# Side-chain changes at the interface between an antibody Fv and a bacterial stress-response A/B barrel protein

The target was a stress-response A/B barrel domain-containing protein from bacteria, and the binder was an antibody Fv with a heavy chain (HC) and a light chain (LC).

Target sequence: MQHVVIVWLKDHGSQAARQQYIENSRRLGQLPMVLSYQVGTVLTADRAVVDGSYDVGIVATFENEQALQDYLAHPEHRKVIEESLKPLVEKAVVYDFKESN
Starting Fv, the first baseline: VH: EVQLQQSGPELVKPGASVKMSCKASGYTFTGYYMHWVKQKPGQGLEWIGFININLGLSKYNEKFKGKATLTSDKSSSTAYMELSSLTSKDSAVYYCARSKDYSYGMDYWGQGTTLTVSS VL: DVLMTQTPLSLPVSLGDQASISCRSSQSLLIRKDKYQLEWYLQKPGQSPKLLIYKASNRASGVPDRFSGSGSGTDFTLKISRVEAEDLGVYYCFQQWYVPLTFGGGTKLEIK

Backbone model:
Amino acid sequence: MQHVVIVWLKDHGSQAARQQYIENSRRLGQLPMVLSYQVGTVLTADRAVVDGSYDVGIVATFENEQALQDYLAHPEHRKVIEESLKPLVEKAVVYDFKESN
Amino acid sequence: EVQLQQSGPELVKPGASVKMSCKASGYTFTGYYMHWVKQKPGQGLEWIGFININLGLSKYNEKFKGKATLTSDKSSSTAYMELSSLTSKDSAVYYCARSKDYSYGMDYWGQGTTLTVSS
Amino acid sequence: DVLMTQTPLSLPVSLGDQASISCRSSQSLLIRKDKYQLEWYLQKPGQSPKLLIYKASNRASGVPDRFSGSGSGTDFTLKISRVEAEDLGVYYCFQQWYVPLTFGGGTKLEIK
């Protein structure tokens, strides 16, 4: 299953703020239930359906919903969010989905 | 019955690569993770990494990134570990071991594959 | 990396003695409410390791009830109530809550 997080930073558009968020988030990708972790800056396009209003995107892969719940509850996840990420964030939107046949 | 049958001993020269196998039987191969563990003669155990068989995704001990590559073949129920750029420091017994997931123990282990790297 | 420190390194016993092995982790292994991501393995001479205890206190299938695990946070103990000859070997604790997953250095249980 995929856990997608779209992040708007308080310092919107700042390359330094974007890199600080990305660097601070690396520990989250090292947790044992996180099978893949991709984090990067916004990519914009001259197409109406492309939302370029955010700063940072994350895609994390979990085997199932239980793995995602254990990730969210992991002490390191809570620590990184509260101490290193939340102070930088204006808002975030989460999209969770499972592969379908 | 659950079995993990590892490939036979390997004697190789420095600089070579080796690919060892771990054939699973007696359970649903894609329902479990496969770990790989190193043990030098007379020494303790060191975790190399695991592969999620269902998704084909691996996590590694940073010490072994670039050294070890974990893969699997679902059709033959076989996990593989390739070790590259071999040196004498890679001489060890290598175990495969399954776990249900990231939260369960390694409940079944292979018999080990002995790797000897000598000139 | 989470460092796993076992004591003692060697534990000589007589058959029938109680044995106690300690493992300390450099970080808390708490999952939630009294559940810890800590395991114990036994490696008998010439054999592969075998799982004895998972989540600090649960015996694996087929493990005799003379083995018990306890502890919390960073401090864990494996006890054998009456040592038998088949219990001799090297005991390892193991954590799998932080990558890299790490073993303790081992404790050799041997006859006096």
């Amino acid at each position: 299953m995929q856990h997608v997080v779209i992040v708007w930073l308080k310092d919107h558009g700042s390359q330094a703020a974007r890199q600080q968020y990305i660097e601070n988030s690396r520990r989250l990708g090292q947790l044992p239930m996180v099978l893949s972790y991709q984090v990067g800056t916004v990519l914009t396009a001259d197409r109406a359906v492309v939302d370029g209003s955010y700063d940072v995107g994350i895609v994390a892969t979990f085997e199932n919903e239980q793995a995602l719940q254990d990730y969210l509850a992991h002490p390191e996840h809570r620590k990184v969010i509260e101490e290193s990420l939340k102070p930088l964030v204006e808002k975030a939107v989460v999209y969770d989905f499972k592969e379908s046949n | 019955e659950v079995q993990l049958q590892q490939s036979g001993p390997e004697l190789v020269k420095p600089g070579a690569s080796v690919k060892m196998s771990c054939k699973a039987s007696g359970y649903t191969f894609t329902g479990y993770y496969m770990h790989w563990v190193k043990q030098k003669p007379g020494q303790g155990l060191e975790w190399i990494g695991f592969i999620n068989i269902n998704l084909g995704l691996s996590k590694y001990n940073e010490k072994f990134k670039g050294k070890a590559t974990l893969t699997s073949d679902k059709s033959s129920s076989t996990a593989y570990m390739e070790l590259s750029s071999l040196t004498s420091k890679d001489s060890a017994v290598y175990y495969c071991a399954r776990s249900k997931d990231y939260s369960y123990g390694m409940d079944y282990w292979g018999q080990g594959t002995t790797l000897t790297v000598s000139s | 990396d989470v460092l796993m420190t076992q004591t003692p390194l060697s534990l000589p016993v007589s058959l029938g003695d109680q044995a106690s092995i300690s493992c300390r982790s450099s970080q808390s292994l708490l999952i939630r409410k009294d559940k810890y991501q800590l395991e114990w393995y036994l490696q008998k001479p010439g054999q592969s390791p075998k799982l004895l205890i998972y989540k600090a206190s649960n015996r694996a299938s087929g493990v005799p009830d003379r083995f018990s695990g306890s502890g919390s946070g960073t401090d864990f103990t494996l006890k054998i109530s009456r040592v038998e000859a088949e219990d001799l070997g090297v005991y390892y604790c193991f954590q799998q809550w932080y990558v890299p997953l790490t073993f303790g250095g081992g404790t050799k249980l041997e006859i006096k």

All structures and binding effects described here were computed by a structure prediction model judging its own interfaces; none was measured. Residues are numbered sequentially along each chain, not by an antibody scheme.

## The target site and the starting contacts

The modelled site joined a target loop (Leu31 to Leu35) to a helical stretch around Ala67 and Asp70, with His74 at one side and Glu63 at the other. It was mostly nonpolar, with charged residues at its margins.

In the starting Fv, CDR-H1 and CDR-H2 faced target Leu35, Thr61 and Glu63. HC Tyr102, in CDR-H3, lay centrally against Pro32, Met33, Ala67 and Asp70. LC Arg32 paired with Asp70, while CDR-L3 covered His74, Gln30 and Pro32. Each mutant below was compared with the baseline of the moment, which was replaced only when a mutant was predicted to be better.

## CDR-H2 and its neighbours, facing Leu35 and Glu63

One mutant carried phenylalanine in place of HC Leu57 and tryptophan in place of HC Tyr102. Leu57 had packed against target Leu35 and Thr61; Tyr102 had packed against Pro32, Met33, Ala67 and Asp70 and hydrogen-bonded to Asp70. The pair was predicted to be severely damaging, and the baseline stayed. Neither new side chain was placed reliably. Both are bulky, so crowding is a possible cause, but the two changes cannot be separated.

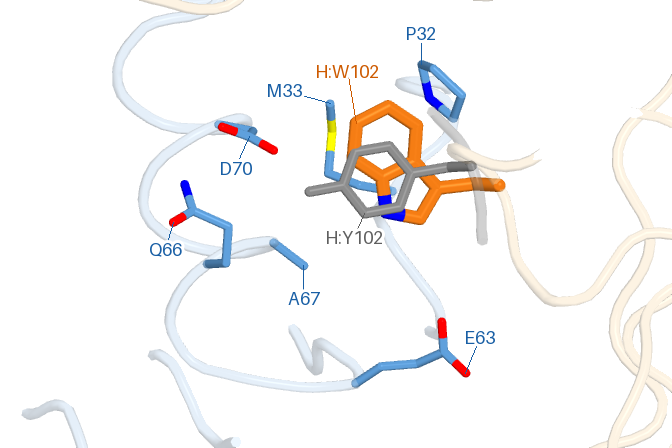
HC Tyr102 (gray) and its tryptophan replacement (orange) near target residues Pro32, Met33, Ala67 and Asp70 (blue). The close-ups each come from a single predicted structure, whose polar contacts are dashed; the discussion ignores those that don't recur across predictions.

The next mutant had tyrosine in place of HC Asn52 and alanine in place of LC Val99. Asn52 had touched target Leu35 and hydrogen-bonded to Glu63, and Val99 had packed on Gln30 and Pro32. This combination, too, was predicted to be severely damaging and was not kept. The Fv adopted a different pose, with Tyr52 against Pro32 and His74 and Ala99 still at Gln30. The much larger residue at 52 may have been hard to fit in the original arrangement.

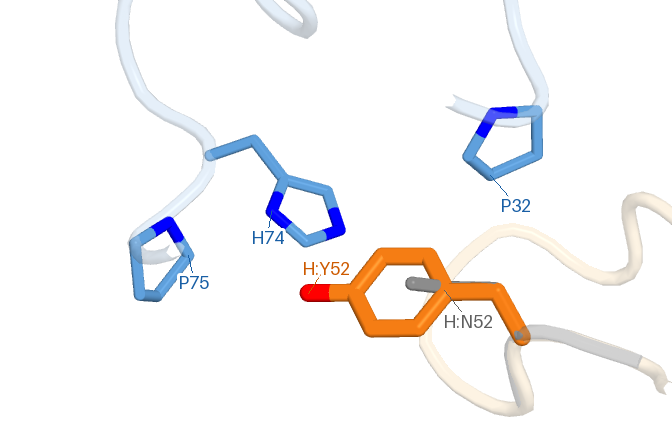
HC Asn52 and its tyrosine replacement, with the old binder laid onto the new pose, near target Pro32, His74 and Pro75.

Histidine in place of HC Tyr33 was then combined with leucine in place of HC Tyr102. Tyr33 had hydrogen-bonded to target Glu63; Tyr102 had its central contacts and the hydrogen bond to Asp70. The mutant was predicted to be tolerated, with no clear gain, so the baseline held. His33 kept a hydrogen bond to Glu63. Leu102 stayed on Pro32 and Met33 but gave up Ala67 and Asp70, while HC Phe50 gained contact with Leu35, and HC Lys59 a hydrogen bond to the backbone of Leu31. These gains may have offset the loss.

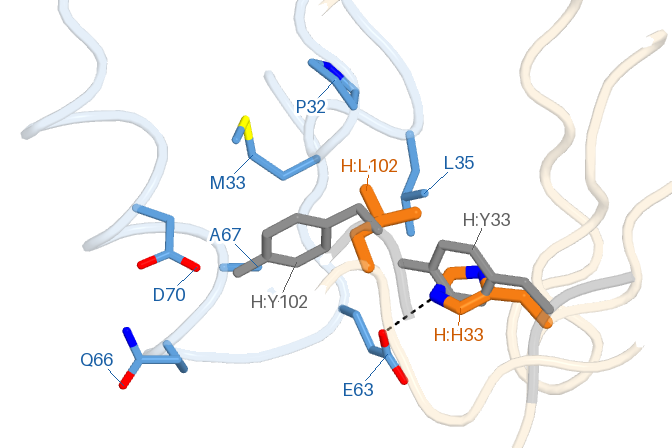
HC Tyr33 to histidine and HC Tyr102 to leucine, near target Pro32, Met33, Glu63 and Asp70.

A single change put lysine in place of HC Asn54, a CDR-H2 residue with no lasting contact to the target. It was predicted to be advantageous and became the baseline. Lys54 came only loosely near target Glu63, and LC Tyr98 gained packing on Glu76. Attraction between opposite charges is a plausible reason, though the contact was slight.

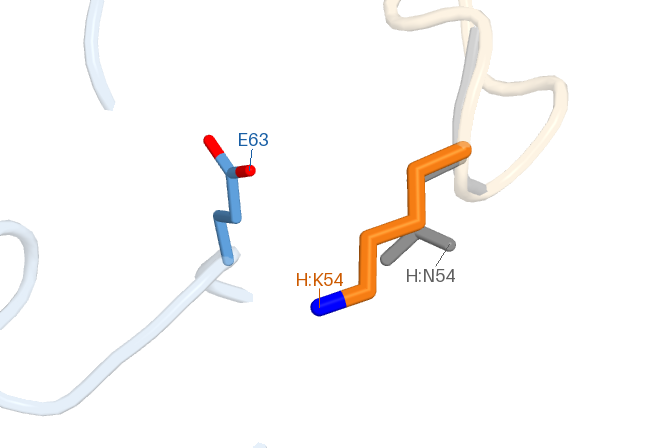
HC Asn54 to lysine, near target Glu63.

Position 52 was revisited with alanine in place of HC Asn52, joined by alanine in place of LC Val99. The old residues still made their original contacts: Asn52 with target Leu35 and Glu63, Val99 with Gln30 and Pro32. The pair was predicted to be advantageous and was carried forward. Ala52 kept Leu35 but not the hydrogen bond to Glu63, and Ala99 kept Pro32. HC Tyr33 and Phe50 now packed on Leu35, and Lys59 hydrogen-bonded to the backbone of Gln30; contacts from HC Tyr102 to Pro32 and LC Tyr98 to Glu76 were lost. Smaller side chains may have let their neighbours sit closer, but the credit cannot be divided.

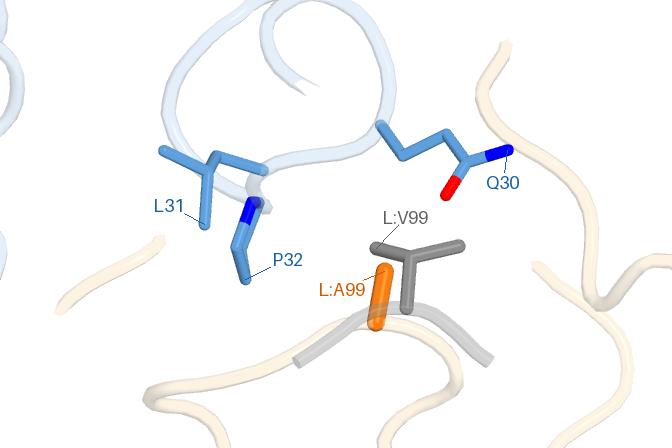
LC Val99 to alanine, near target Gln30, Leu31 and Pro32.

Another mutant paired threonine in place of HC Tyr33 with tyrosine in place of HC Leu55. Tyr33 had packed on target Leu35 and hydrogen-bonded to Glu63, whereas Leu55 had only grazed Leu35, Thr61 and Phe62. The prediction was severely damaging, and the baseline was unchanged. Neither replacement had a reliable position. Loss of the aromatic ring at 33 and added bulk at 55 are both possible causes.

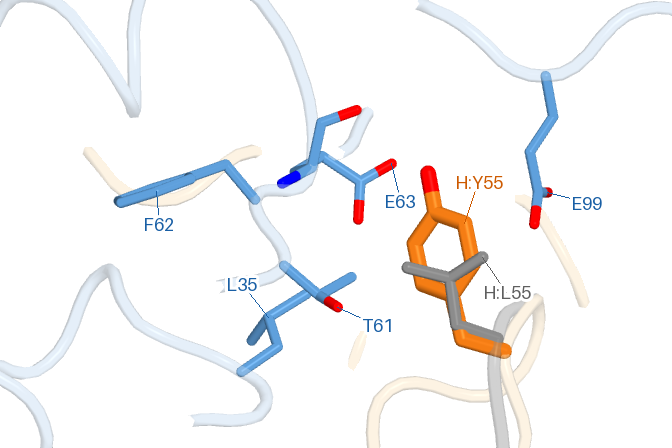
HC Leu55 to tyrosine, laid onto the earlier design's pose, near target Leu35, Thr61, Phe62 and Glu63.

## The central CDR-H3 contact and the Asp70 side

Isoleucine in place of HC Tyr102 was tried with phenylalanine in place of LC Tyr98. Tyr102 had packed on target Met33, Ala67 and Asp70, with a hydrogen bond to Asp70, and Tyr98 had packed on His74. Together they were predicted to be tolerated, and the baseline remained. Ile102 covered Pro32 and Met33, and Phe98 stayed on His74. HC Tyr33 gained packing on Glu63, while Lys59 lost its hydrogen bond to the backbone of Gln30. Nonpolar contact may have made up for the missing polar one.

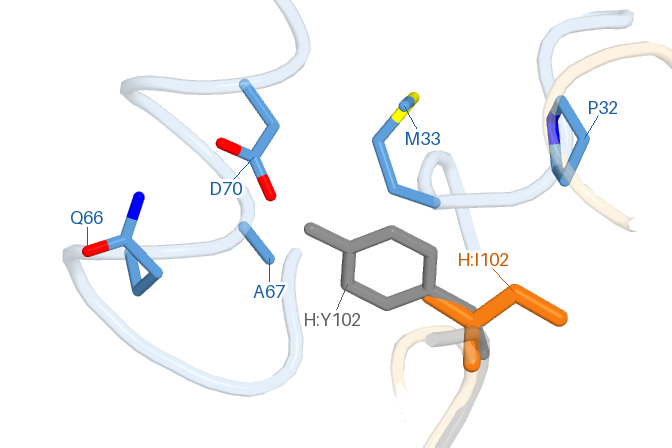
HC Tyr102 to isoleucine, near target Pro32, Met33, Ala67 and Asp70.

Valine then stood in place of LC Lys35, a CDR-L1 residue without a lasting target contact. This was predicted to be tolerated and was not adopted. Val35 made no such contact either, yet LC Arg32 lost its salt bridge with target Asp70. That bridge may therefore have added little.

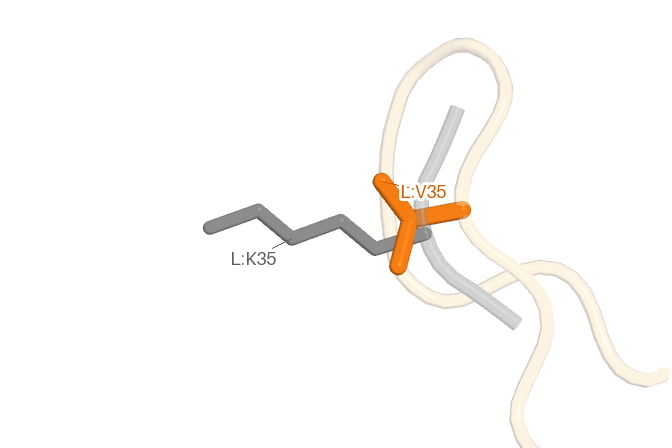
LC Lys35 to valine; no target residue lies close enough to be drawn.

Next came valine in place of HC Leu57 and glutamine in place of LC Trp97. Leu57 had packed on target Leu35 and Thr61. Trp97 had packed on Met33, Asp70 and His74, with hydrogen bonds to His74, one of them from its backbone. The mutant was predicted to be damaging, so the baseline stood. Val57 kept only Leu35; Gln97 kept packing and a hydrogen bond at His74 but lost the backbone one. HC Tyr102 gained Pro32 and LC Tyr98 gained Glu76, while Lys59 lost the backbone of Gln30 and LC Ala99 lost Pro32. Both new side chains offer less nonpolar surface, a likely but shared cause.

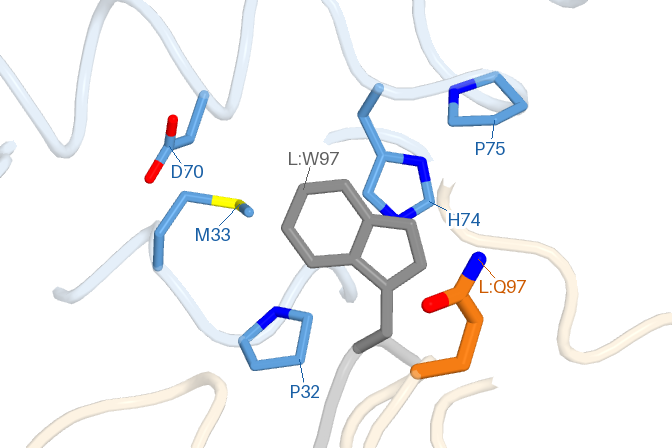
LC Trp97 to glutamine, near target Met33, Asp70 and His74.

Phenylalanine in place of HC Tyr33 tested the hydroxyl alone; the tyrosine had packed on target Leu35 and hydrogen-bonded to Glu63. The change was predicted to be tolerated and was left out of the baseline. Phe33 packed on both residues, and HC Tyr102 gained Pro32. The retained ring probably mattered more than the lost hydrogen bond.

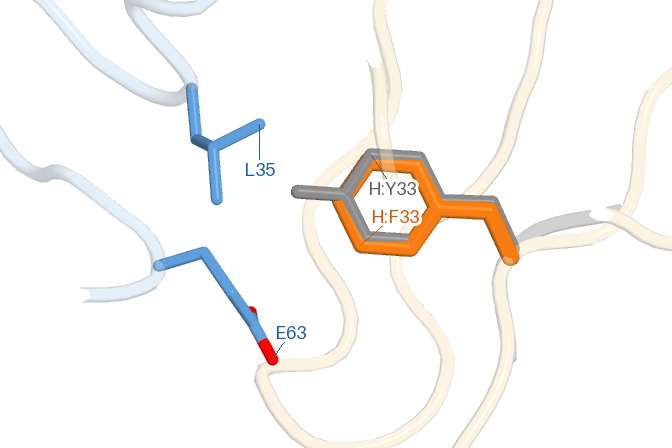
HC Tyr33 to phenylalanine, near target Leu35 and Glu63.

In CDR-L1, valine in place of LC Ile31 accompanied serine in place of LC Arg32. Ile31 had no lasting contact; Arg32 formed the salt bridge with target Asp70. The mutant was predicted to be neutral, and the baseline continued. Val31 came only loosely near Asp70, Ser32 touched nothing consistently, and HC Tyr102 gained Pro32. Again the salt bridge seemed dispensable.

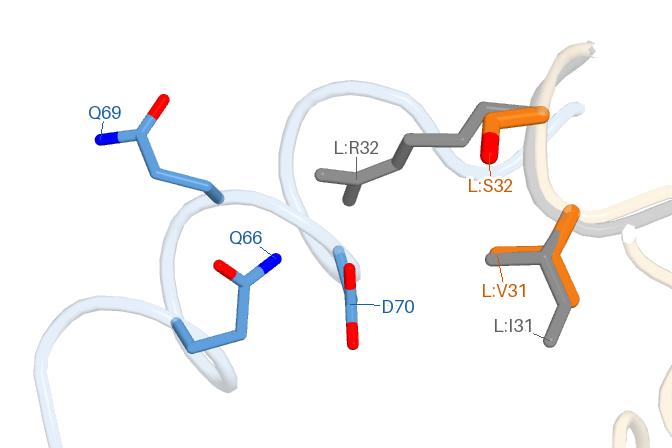
LC Ile31 to valine and LC Arg32 to serine, near target Asp70.

## The CDR-L3 edge

Tyrosine in place of LC Trp97 was combined with methionine in place of LC Tyr98. Trp97 had packed on target Met33, Asp70 and His74 and hydrogen-bonded to His74; Tyr98 had packed on His74. The pair was predicted to be advantageous and became the baseline. Tyr97 kept its backbone hydrogen bond to His74, packed on His74 and Glu76, and hydrogen-bonded to the backbone of Glu76. Met98 packed on Arg27, Gln30 and Glu76. LC Gln27 gained a hydrogen bond to Arg27, LC Ala99 a backbone-to-backbone one with Gln30, and HC Tyr102 contact with Pro32. In exchange, HC Tyr33 lost Leu35, Lys59 lost the backbone of Gln30, and Ala99 lost Pro32. Methionine's long, nonpolar side chain may suit this edge, but the two changes acted together.

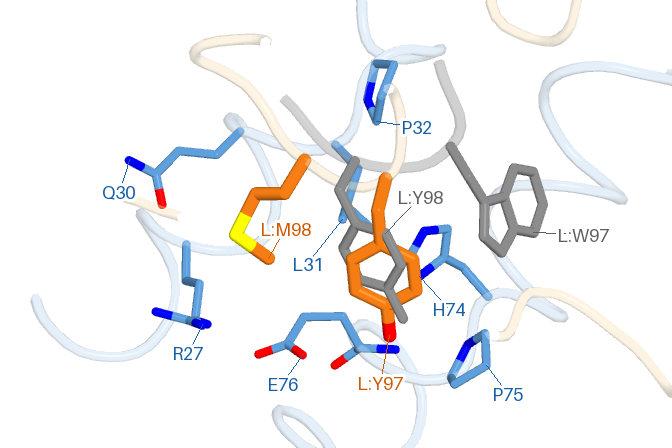
LC Trp97 to tyrosine and LC Tyr98 to methionine, near target Arg27, Gln30, His74 and Glu76.

Asparagine in place of HC Tyr102 was paired with proline in place of LC Ala99. Tyr102 now packed on target Pro32, Met33, Ala67 and Asp70 and hydrogen-bonded to Asp70 and the backbone of Ala67; Ala99 packed on Gln30 and shared the backbone hydrogen bond. This mutant was predicted to be damaging and was set aside. Asn102 kept only Met33 packing and a hydrogen bond to the backbone of Pro32. Pro99 packed on Gln30, Leu31 and Pro32 without the backbone bond. HC Lys54 gained a salt bridge with Glu63 and a hydrogen bond to its backbone, and HC Ser103 one to Asp70, but hydrogen bonds from HC Tyr33, LC Gln27 and LC Tyr97 disappeared. Asparagine is probably too small to replace tyrosine's coverage.

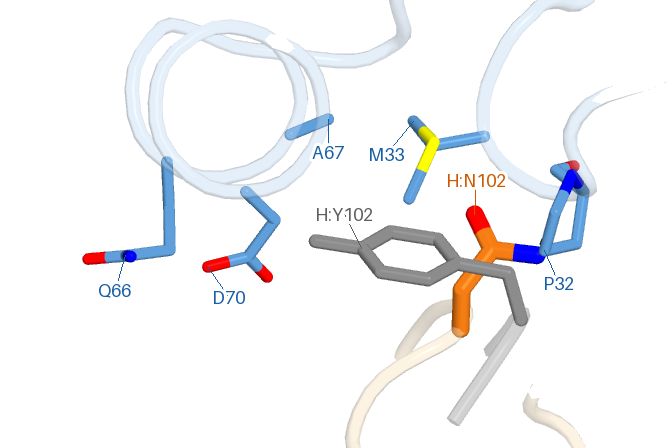
HC Tyr102 to asparagine, near target Pro32, Met33, Ala67 and Asp70.

Isoleucine in place of HC Tyr102 was also tried alone, against the same tyrosine contacts. Here it was predicted to be damaging, and the baseline stayed. Ile102 packed on Pro32 and Met33 only. HC Lys54 gained Glu63, LC Met98 gained Leu31 and LC Leu101 gained Pro32, but the same three hydrogen bonds from Tyr33, Gln27 and Tyr97 were lost. Isoleucine cannot form tyrosine's side-chain hydrogen bonds, a likely factor. The contacts do not fully explain why it was tolerated earlier, beside Phe98.

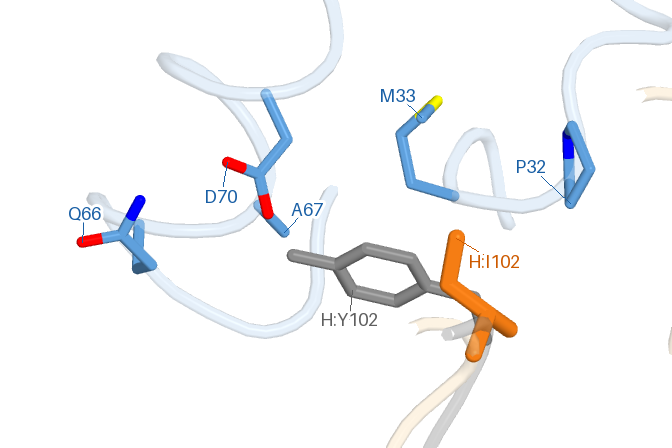
HC Tyr102 to isoleucine in the later baseline, near target Pro32, Met33, Ala67 and Asp70.

Finally, tryptophan in place of LC Tyr97 joined phenylalanine in place of LC Met98. Tyr97 had held target His74 and Glu76, and Met98 had packed on Arg27, Gln30 and Glu76. The pair was predicted to be damaging and was not kept. Trp97 returned to Met33, Asp70 and His74, and Phe98 packed on His74. HC Tyr33 regained Leu35, and LC Ala99 and Leu101 touched Pro32, but Tyr102 lost Pro32, Gln27 lost Arg27, and Ala99 lost its backbone bond. Losing contact with Glu76 and Arg27 probably contributed.

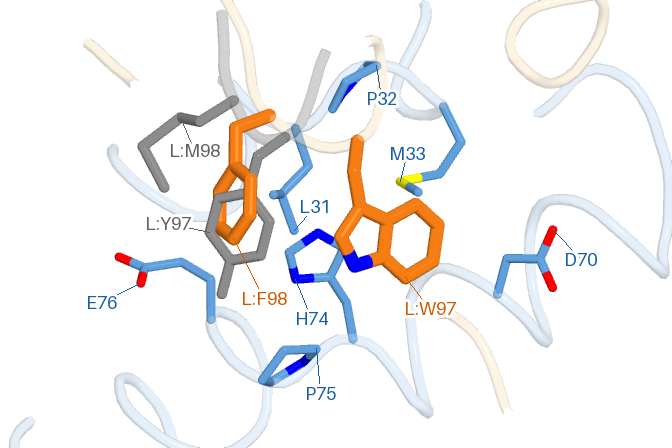
LC Tyr97 to tryptophan and LC Met98 to phenylalanine, near target Arg27's neighbouring surface at Leu31, His74 and Glu76.

## The final interface and what this target wants

The best design combined lysine at HC 54, alanine at HC 52 and LC 99, tyrosine at LC 97 and methionine at LC 98. It was predicted to be strongly advantageous over the starting Fv.

Final Fv: VH: EVQLQQSGPELVKPGASVKMSCKASGYTFTGYYMHWVKQKPGQGLEWIGFIAIKLGLSKYNEKFKGKATLTSDKSSSTAYMELSSLTSKDSAVYYCARSKDYSYGMDYWGQGTTLTVSS VL: DVLMTQTPLSLPVSLGDQASISCRSSQSLLIRKDKYQLEWYLQKPGQSPKLLIYKASNRASGVPDRFSGSGSGTDFTLKISRVEAEDLGVYYCFQQYMAPLTFGGGTKLEIK

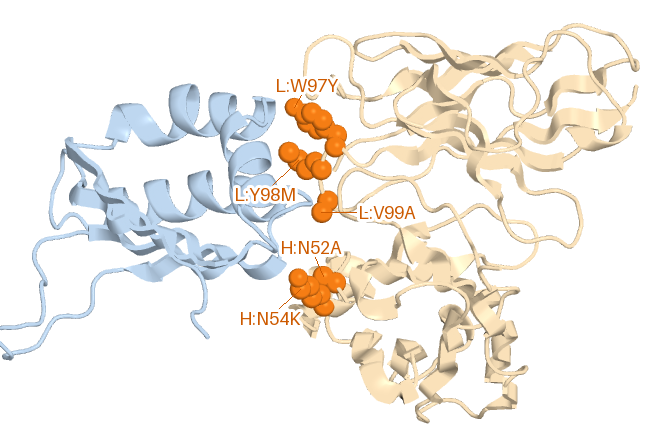
The whole final complex, with the target in pale blue, the binder in pale orange and the side chains that differ from the start as orange spheres.

The predictions favored a compact, nonpolar CDR-H2 surface against target Leu35: alanine at HC 52 and the original leucine at HC 57, with Phe50 alongside. Tyrosine at 52 fared badly, as did mutants with phenylalanine or valine at 57, though those carried second changes. Lysine at HC 54 suited the neighbourhood of Glu63. At HC 33 an aromatic ring seemed sufficient, since histidine and phenylalanine were tolerated; threonine appeared only in a failed pair.

Tyrosine remained the preferred choice at HC 102, spanning the nonpolar centre and Asp70. Leucine and isoleucine were tolerated in earlier backgrounds, but isoleucine was damaging in the later one. Asparagine and tryptophan appeared only in damaging pairs.

On the light chain, the predictions favored tyrosine at 97 with methionine at 98, reaching His74, Glu76, Arg27 and Gln30, and small alanine at 99; their separate contributions remain unresolved. The Arg32 salt bridge to Asp70 looked expendable. The main things to avoid are extra bulk at HC 52 and, in the final setting, loss of the tyrosine at HC 102.